# Building a nanobody against a Legionella BON domain, edit by edit

The target was a BON domain-containing protein from Legionella.

Target sequence: MSKVTMKVSNGTIYLSGEVDSDKDFENIVTLAESTAGVTAVNVDNLFVKDNHQSLADLYLTAKIKGTLIRKNILDKNFSAWTIDIKTQNGHVYLTGQADSVINKQAILDTVKSITEVKTIDDNL

Starting nanobody, numbered sequentially along the chain: QVQLVESGGALVQPGGSLRLSCAASGFTSSLYQMRWYRQAPGKEREWVAGMAANGSYTSYEDSVKGRFTISRDDARNTVYLQMNSLKPEDTAVYYCNVNSDRDYWGQGTQVTVSS

Co-folded model of the target and the binder:
């Protein structure tokens, strides 16, 4: 069971404590990033017990996913997603099938807007 | 690239204390976490202690909780493991680990607790 506390200050969510795995870290940060009115999520005090992936990449993936949800570009219910998002060293890999040409462009524009993103490998 | 050098391993009697050091360099990201692992002969490597990126949150494996303390000195880029009330079961090679762009490991330092 993850032991995470949350504080909110000036549009920033501060997550503190620990999660069991990389998946749990990505999920909780995605949830925080998807929250209306949030401008930043701070994870400096969040420990991942079974950590195998770069925290920076996990954070970037979560920020991308959360931002797409917050902007209503993708559904908050992950089982409805037809695309997959992965990162490695700031390089973003998009695969799957977007709902339309307009939806695909909204996804790409949103990902491009995130300053930590270095490149986008678009296979949508 | 991250480089990690452990030191401080020694032979100590049960009940003794020892402080391990891990000198770290080469960080390219501020979002990383520091961990200590250990591996006894014939056993799998096991997690011992860790700290979140800002150094404030710490977590410990149950068998060392209350006896071991992880800390760091940012001025020296060094992470410590203070080990008190040592038991023969603590005998192992202790490894420092950092996850940043990938996992980095030191070469380890031997701790032997002999009755």
């Amino acid at each position: 069971m993850s032991k995470v506390t949350m504080k909110v200050s000036n549009g920033t969510i501060y997550l503190s404590g620990e999660v069991d795995s990389d998946k749990d870290f990505e999920n909780i940060v995605t949830l925080a990033e998807s929250t209306a009115g949030v401008t930043a999520v701070n994870v400096d005090n969040l420990f991942v017990k079974d950590n195998h992936q770069s925290l920076a990449d996990l954070y970037l993936t979560a920020k991308i996913k959360g931002t797409l949800i917050r902007k209503n570009i993708l559904d908050k219910n992950f089982s409805a997603w037809t695309i997959d998002i992965k990162t490695q060293n700031g390089h973003v890999y998009l695969t799957g099938q977007a709902d339309s040409v307009i939806n695909k462009q909204a996804i790409l524009d949103t990902v491009k807007s995130i300053t930590e993103v270095k490149t986008i490998d678009d296979n949508l | 690239q991250v480089q990690l050098v452990e030191s401080g391993g020694a032979l100590v009697q049960p009940g003794g204390s020892l402080r391990l050091s891990c000198a770290a360099s080469g960080f390219t990201s501020s979002l990383y976490q520091m961990r200590w692992y250990r591996q006894a002969p014939g056993k799998e490597r096991e997690w011992v202690a860790g700290m979140a990126a800002n150094g404030s949150y710490t977590s410990y494996e149950d068998s060392v909780k209350g006896r071991f303390t992880i800390s760091r000195d940012d001025a020296r880029n060094t992470v410590y493991l203070q080990m008190n009330s040592l038991k023969p079961e603590d005998t192992a090679v202790y490894y420092c680990n950092v996850n940043s762009d990938r996992d980095y490991w030191g070469q380890g330092t031997q701790v032997t607790v002999s009755s």

Everything that follows was computed, not measured: the structures are models, and each verdict on binding comes from a predicted interface score.

## Arg35→Asp/Asn99→Thr

The first mutant paired Arg35→Asp in CDR1 with Asn99→Thr in CDR3. It scored far below the parent, which was kept. In the parent, the binder's Arg35 packed on the target's Phe47 and its side chain hydrogen-bonded to the backbone of Asn51. Asn99 bonded to the target's Asn51 and to the backbone of Gln53 and Leu55. With both replaced, the model could not place the binder reliably. Swapping a long, positive side chain for a short, negative one probably hurt, but the mutant can't separate that from the loss of Asn99.

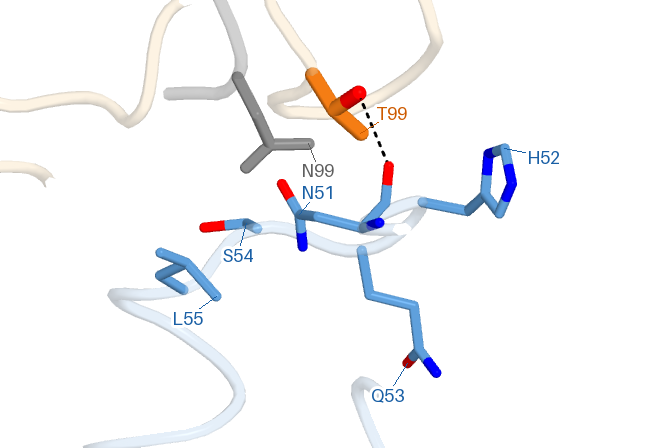
A close-up of the binder's Asn99→Thr edit, with the old side chain in gray, the new one in orange, and the target's Asn51, His52, Gln53, Ser54 and Leu55 in blue. In every panel, a dashed line is a polar contact in that particular model; the description keeps to bonds found in a majority of the models.

## Ser30→Arg/Arg102→Gly

Next came Ser30→Arg in CDR1 together with Arg102→Gly in CDR3. This mutant scored above the parent and became the new parent. The direct contacts offered little explanation. Neither original residue had a steady partner on the target, Arg30 found none in this model, and Gly102 only grazed Ser54. The gains lay elsewhere in the binder: Gln33 hydrogen-bonded to the backbone of the target's Leu46, Asn54 bonded to Asn45, and Asn99 packed on Ser54. Which edit mattered remained open.

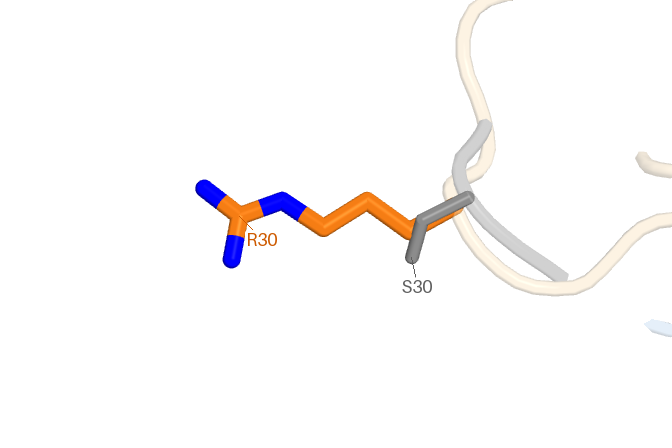
A close-up of the binder's Ser30→Arg edit, where no target residue is close enough to be drawn.

## Gly50→Trp/Met51→Val

Two neighbors in CDR2 changed here, Gly50→Trp and Met51→Val. The calculation strongly disfavored the pair, and the parent stood. Before the change, both residues made only slight contact with the target's Phe47; afterward there was no dependable pose to read. Tryptophan is vastly larger than glycine, so crowding is a reasonable suspicion, although the valine came along with it and can't be cleared.

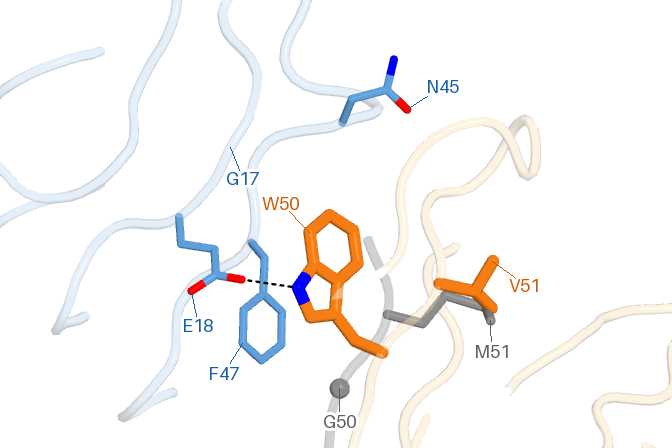
A close-up of the binder's Gly50→Trp and Met51→Val edits beside the target's Gly17, Glu18, Asn45 and Phe47.

## Tyr57→Pro/Asp103→Tyr

This mutant removed a tyrosine from CDR2 with Tyr57→Pro and added one in CDR3 with Asp103→Tyr. The predicted effect was negative, and the edits were dropped. Tyr57 had packed on the target's Gly17, Glu18 and Phe47, with a side-chain hydrogen bond to Glu18 and a backbone one to Asn45. Pro57 kept only packing on Gly17 and Asn45. The new Tyr103 did gain ground, packing on Asn51, His52 and Gln53 and bonding to the backbone of Asn51. Those contacts evidently did not make up the difference, perhaps because proline has neither an aromatic ring nor a hydroxyl. Elsewhere, the binder's Leu31 lost its packing on Leu55 and Tyr59, and Asn54 its backbone pairing with Asp44.

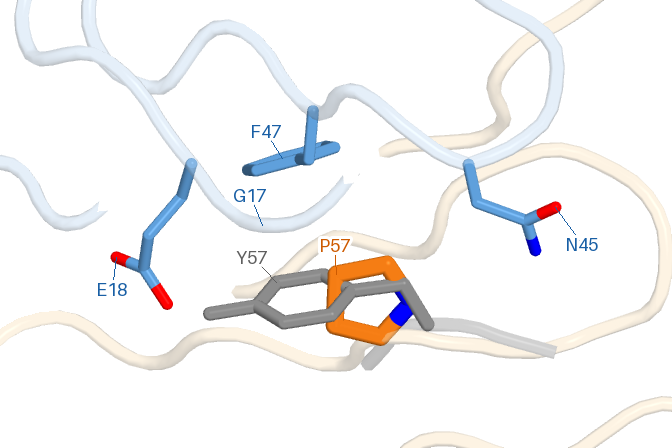
A close-up of the binder's Tyr57→Pro edit near the target's Gly17, Glu18, Asn45 and Phe47.

## Ser59→Gly

A single edit now, at the end of CDR2: Ser59→Gly. It scored level with the parent, which was retained. Ser59 had hydrogen-bonded to the target's Glu18 and packed on Phe47, and Gly59 did neither. Two other contacts vanished as well, Ala52 on Phe47 and the side-chain bond from Asn54 to Asn45, while Ser56 gained a bond to Asn45. The level result suggests that the serine's small polar side chain contributed little to the prediction.

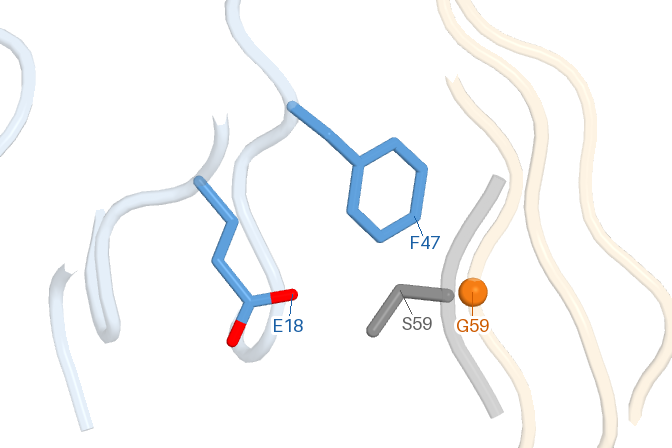
A close-up of the binder's Ser59→Gly edit, with the target's Glu18 and Phe47.

## Asn54→Tyr/Ser59→Met

Both edits in this mutant fell in CDR2: Asn54→Tyr and Ser59→Met. It scored far below the parent and was not carried forward. Asn54 had paired backbone to backbone with the target's Asp44 and hydrogen-bonded to Asn45, packing on both. The mutant gave no trustworthy pose. Since glycine at 59 had been tolerated, losing the serine's contacts alone probably wasn't the cause. The added bulk at either position could have been, and the pair doesn't say which.

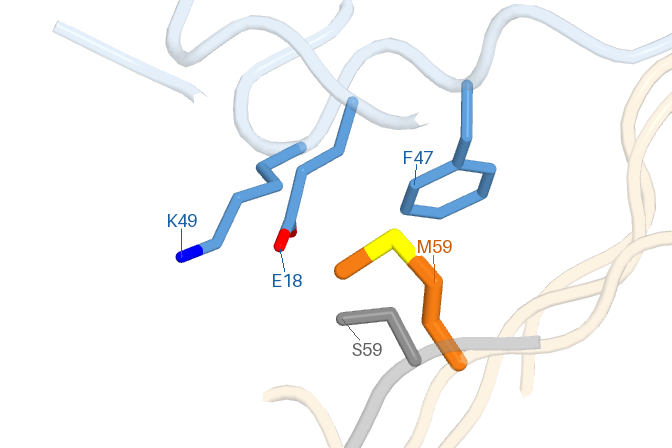
A close-up of the binder's Ser59→Met edit, with the target's Glu18, Phe47 and Lys49.

## Leu31→Ile/Asn99→Glu

Here Leu31→Ile in CDR1 joined Asn99→Glu in CDR3. The calculation favored the mutant, and it became the parent. On paper it gave up a good deal. Leu31 had packed on the target's Val43, Leu55 and Tyr59, whereas Ile31 had no steady contact. Glu99 held only Leu55, losing the bonds to Asn51 and to the backbone of Gln53. In exchange, the binder's neighboring Tyr32 now packed on Val43, Leu55 and Ala56. That aromatic contact with a largely nonpolar patch may account for the gain, but the two edits were still tied together.

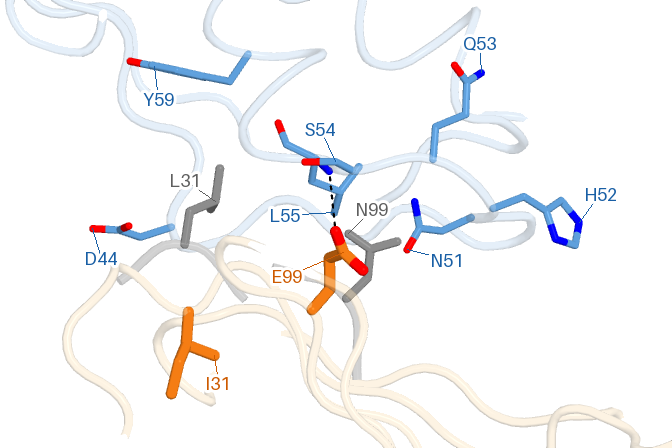
A close-up of the binder's Leu31→Ile and Asn99→Glu edits, with the target's Asp44, Asn51, His52, Gln53, Ser54, Leu55 and Tyr59.

## Arg30→Glu/Tyr32→Asn

CDR1 took two edits, Arg30→Glu and Tyr32→Asn. The mutant scored far below the parent, so neither was kept. In this parent, Arg30 formed a salt bridge with the target's Asp44, and Tyr32 packed on Val43, Leu55, Ala56 and Tyr59. No reliable pose survived the change. Glutamate carries the same negative charge as Asp44, so repulsion likely played a part, alongside the loss of the aromatic ring.

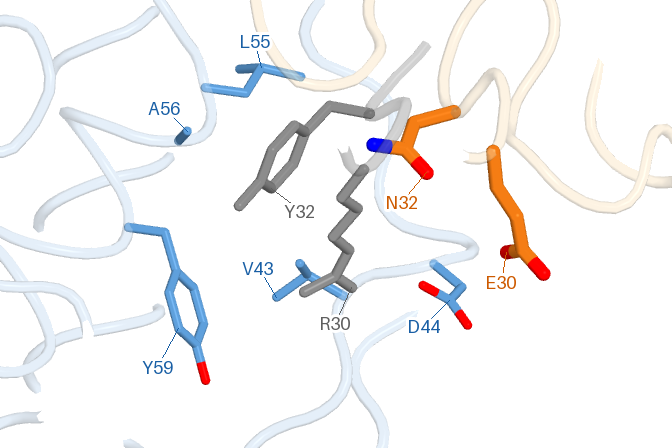
A close-up of the binder's Arg30→Glu and Tyr32→Asn edits, with the target's Val43, Asp44, Leu55, Ala56 and Tyr59.

## Arg35→Glu/Ala53→Met

Position 35 came up again, with Arg35→Glu in CDR1 alongside Ala53→Met in CDR2. The predicted effect was strongly negative, and the parent remained. Arg35 now packed on the target's Phe47 and Asn51 and hydrogen-bonded to Asn51's side chain and backbone. Ala53 packed on Asp44 and paired with it through the backbone. The model lost confidence in the whole arrangement. As with aspartate earlier, an acid at 35 reversed the charge, which probably contributed, though the larger methionine shares the blame.

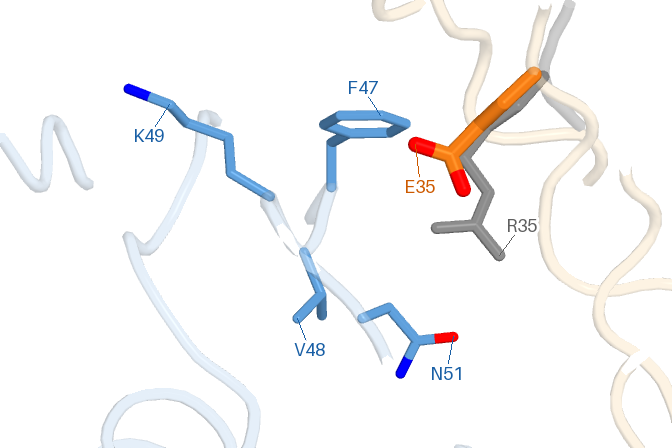
A close-up of the binder's Arg35→Glu edit, with the target's Phe47, Val48, Lys49 and Asn51.

## Ala52→His/Tyr57→Ser

CDR2 was edited twice in this mutant, with Ala52→His and Tyr57→Ser. It scored far below the parent and went no further. Ala52 had packed on the target's Asn45 and Leu46, while Tyr57 covered Gly17, Glu18 and Phe47 and bonded to Glu18 and Asn45. No firm pose remained. Serine has no ring to lay against Phe47, a likely loss, but histidine's extra size could equally have mattered.

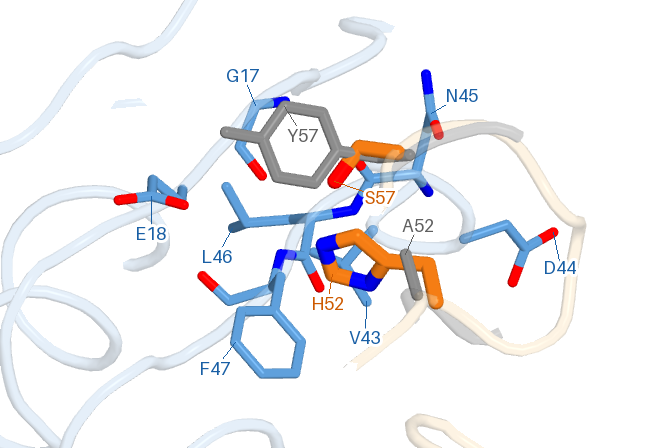
A close-up of the binder's Ala52→His and Tyr57→Ser edits, laid onto the earlier design's pose, with the target's Gly17, Glu18, Val43, Asp44, Asn45, Leu46 and Phe47.

## Tyr32→Phe

One edit in CDR1, Tyr32→Phe, removed a single hydroxyl. The score was essentially unchanged, and the parent stayed in place. Phe32 packed on the same four target residues as the tyrosine: Val43, Leu55, Ala56 and Tyr59. The inference is simple: the ring did the work here, and the hydroxyl was dispensable.

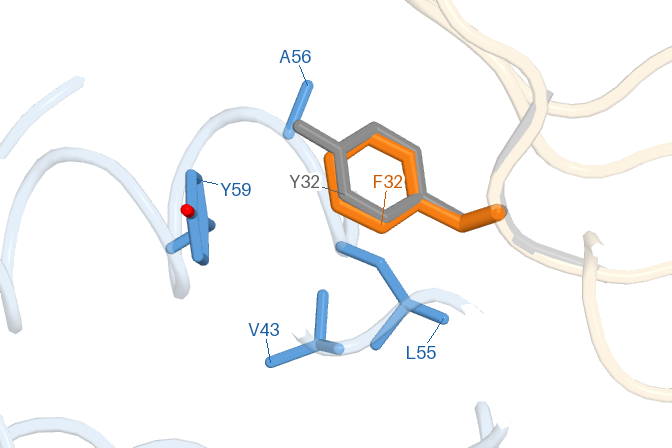
A close-up of the binder's Tyr32→Phe edit, with the target's Val43, Leu55, Ala56 and Tyr59.

## Tyr32→Arg/Arg35→Lys

Two CDR1 residues changed together, Tyr32→Arg and Arg35→Lys. The mutant scored below the parent and was set aside. Arg32 gained a salt bridge to the target's Asp44 but abandoned the packing on Val43, Leu55, Ala56 and Tyr59. Lys35 still packed on Phe47, yet lost every contact with Asn51. The binder's Gln33 also lost its bond to Asn51, and Ala52 its packing on Leu46. A charged side chain is a poor substitute for an aromatic ring on a mostly nonpolar patch, which may explain part of the drop.

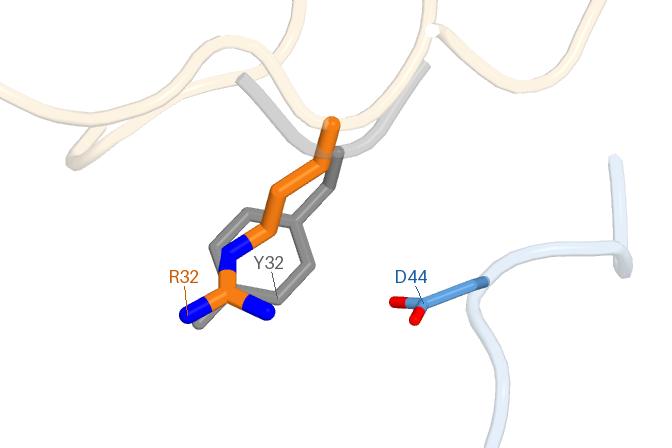
A close-up of the binder's Tyr32→Arg edit, with the old binder laid onto the new pose and the target's Asp44 shown.

## Arg35→Tyr/Ser59→Asn

This time Arg35→Tyr in CDR1 was combined with Ser59→Asn in CDR2. The calculation disfavored the mutant by a wide margin, and the parent held. Arg35's packing on the target's Phe47 and its bonds to Asn51 were at stake, as were Ser59's contacts with Glu18 and Phe47. The resulting pose was too uncertain to interpret. Tyrosine is aromatic but lacks arginine's positive charge, a plausible weakness, though Asn59 was not tested separately.

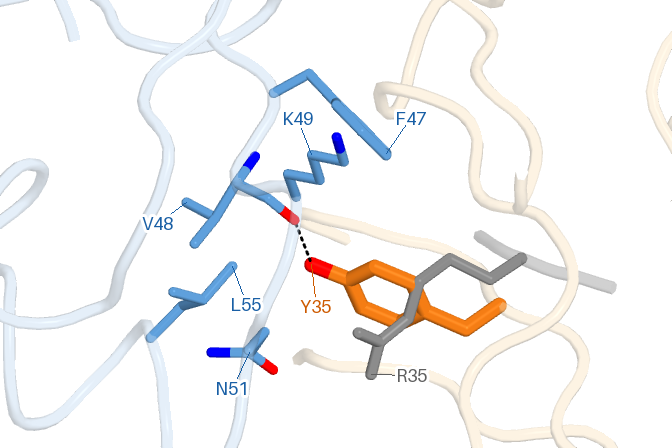
A close-up of the binder's Arg35→Tyr edit, with the target's Phe47, Val48, Lys49, Asn51 and Leu55.

## Tyr32→Leu

Tyr32→Leu stood alone, so its result can be read directly. It scored far below the parent, which was retained. The tyrosine's packing on the target's Val43, Leu55, Ala56 and Tyr59 gave way to a pose the model could not support. Leucine is nonpolar too, but it has no aromatic ring. Set beside the neutral phenylalanine, this suggests that greasiness alone was not enough at 32.

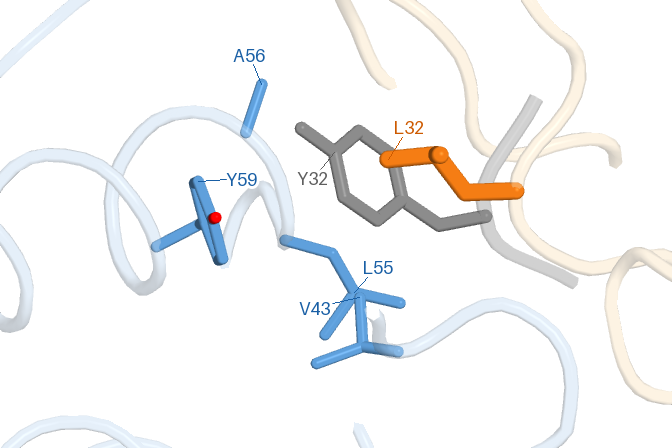
A close-up of the binder's Tyr32→Leu edit, with the target's Val43, Leu55, Ala56 and Tyr59.

## Ala52→Leu/Asn54→Thr

Back in CDR2, the edits were Ala52→Leu and Asn54→Thr. The mutant scored far below the parent and was discarded, although its contacts could still be read. Leu52 packed on the target's Asn45 and Phe47, but Thr54 lost Asp44 and Asn45 entirely. Tyr32, unedited, came away from Val43, Leu55 and Ala56. New side-chain bonds from the binder's Gln33, Arg35 and Tyr37 to the target's backbone did not compensate. Leucine's extra bulk may have shifted the binder, but threonine could also be responsible.

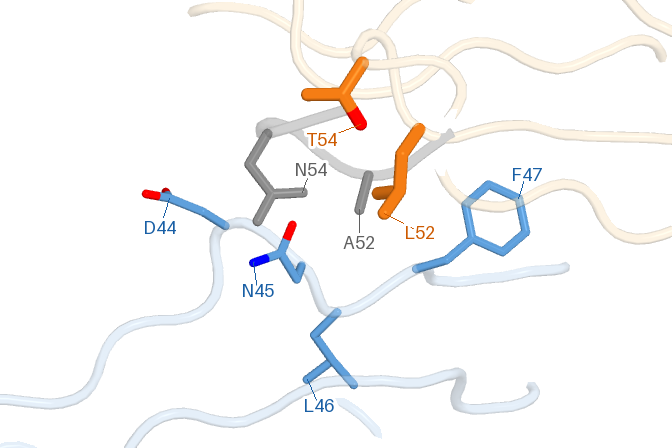
A close-up of the binder's Ala52→Leu and Asn54→Thr edits, with the target's Asp44, Asn45, Leu46 and Phe47.

## Ser56→Asp/Tyr57→Phe

Adjacent CDR2 residues changed here, Ser56→Asp and Tyr57→Phe. The mutant matched the parent's score, and the parent was kept. Residue 56 touched the target's Asn45 only lightly before and after. Phe57 kept the packing on Gly17, Glu18 and Phe47 and the backbone bond to Asn45, giving up only the side-chain bond to Glu18. The aromatic ring appears to have mattered more than the hydroxyl.

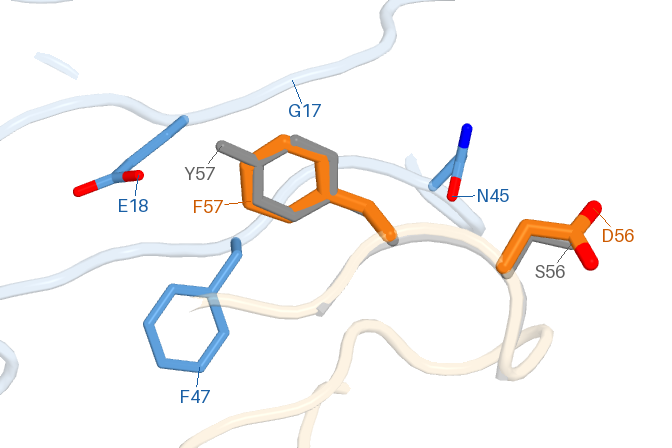
A close-up of the binder's Ser56→Asp and Tyr57→Phe edits, with the target's Gly17, Glu18, Asn45 and Phe47.

## Glu99→Asn

In CDR3, Glu99→Asn restored the residue found in the starting design. It scored above the parent and replaced it. Glu99 had reached only the target's Leu55. Asn99 kept that contact and regained its bonds to Asn51 and to the backbone of Gln53. The binder's Ser100 and Asp101 also formed backbone bonds to Ser54, and Ser100 paired with Ala56. Asparagine's neutral, polar side chain seems to suit this stretch better than a charged acid.

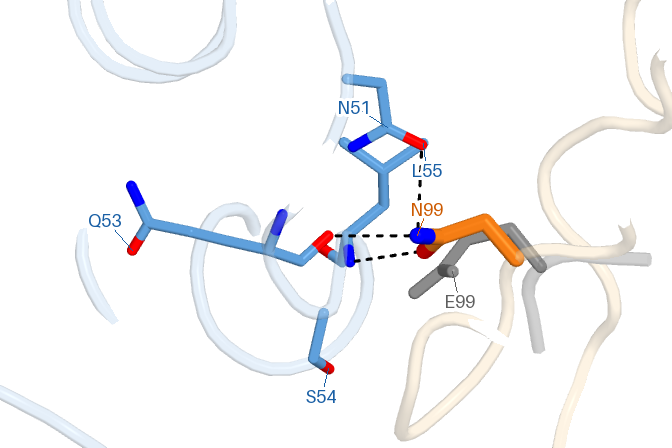
A close-up of the binder's Glu99→Asn edit, with the target's Asn51, Gln53, Ser54 and Leu55.

## The best design

That mutant finished as the overall best, scoring far above the start, with a confidently predicted interface. It differs from the starting nanobody by Ser30→Arg, Leu31→Ile and Arg102→Gly.

Final sequence: QVQLVESGGALVQPGGSLRLSCAASGFTSRIYQMRWYRQAPGKEREWVAGMAANGSYTSYEDSVKGRFTISRDDARNTVYLQMNSLKPEDTAVYYCNVNSDGDYWGQGTQVTVSS

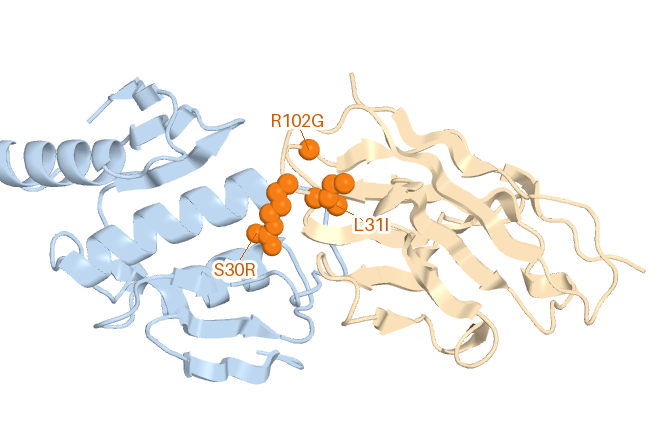
The whole final complex, with the target in pale blue, the binder in pale orange, and the side chains that differ from the start as orange spheres.

## What this target wants from a binder

The predictions favor an aromatic ring at position 32, against the target's Val43, Leu55, Ala56 and Tyr59. Tyrosine and phenylalanine scored alike, and leucine alone failed badly. Position 57 also appears to want a ring, beside Phe47 and Glu18, though its edits always came with partners.

Arginine is the favored choice at 35, where it meets Phe47 and Asn51. Aspartate, glutamate, tyrosine and lysine all scored lower, but never alone. At 30, arginine can pair with the acidic Asp44; an acid there is best avoided, with the caution that this edit was also paired.

Asparagine is favored at 99, having beaten glutamate directly. That comparison also clarifies position 31: the final design differs from the parent that preceded Leu31→Ile/Asn99→Glu only by isoleucine, so the predictions favor Ile31 itself, despite its lack of steady contact.

In CDR2, the advice is to keep Ala52, Ala53 and Asn54 along Asp44, Asn45 and Leu46, and to avoid bulk at Gly50, all with the doubt that paired edits bring. Ser59 is more forgiving: glycine was neutral, while methionine and asparagine appeared only in mutants that failed alongside other changes.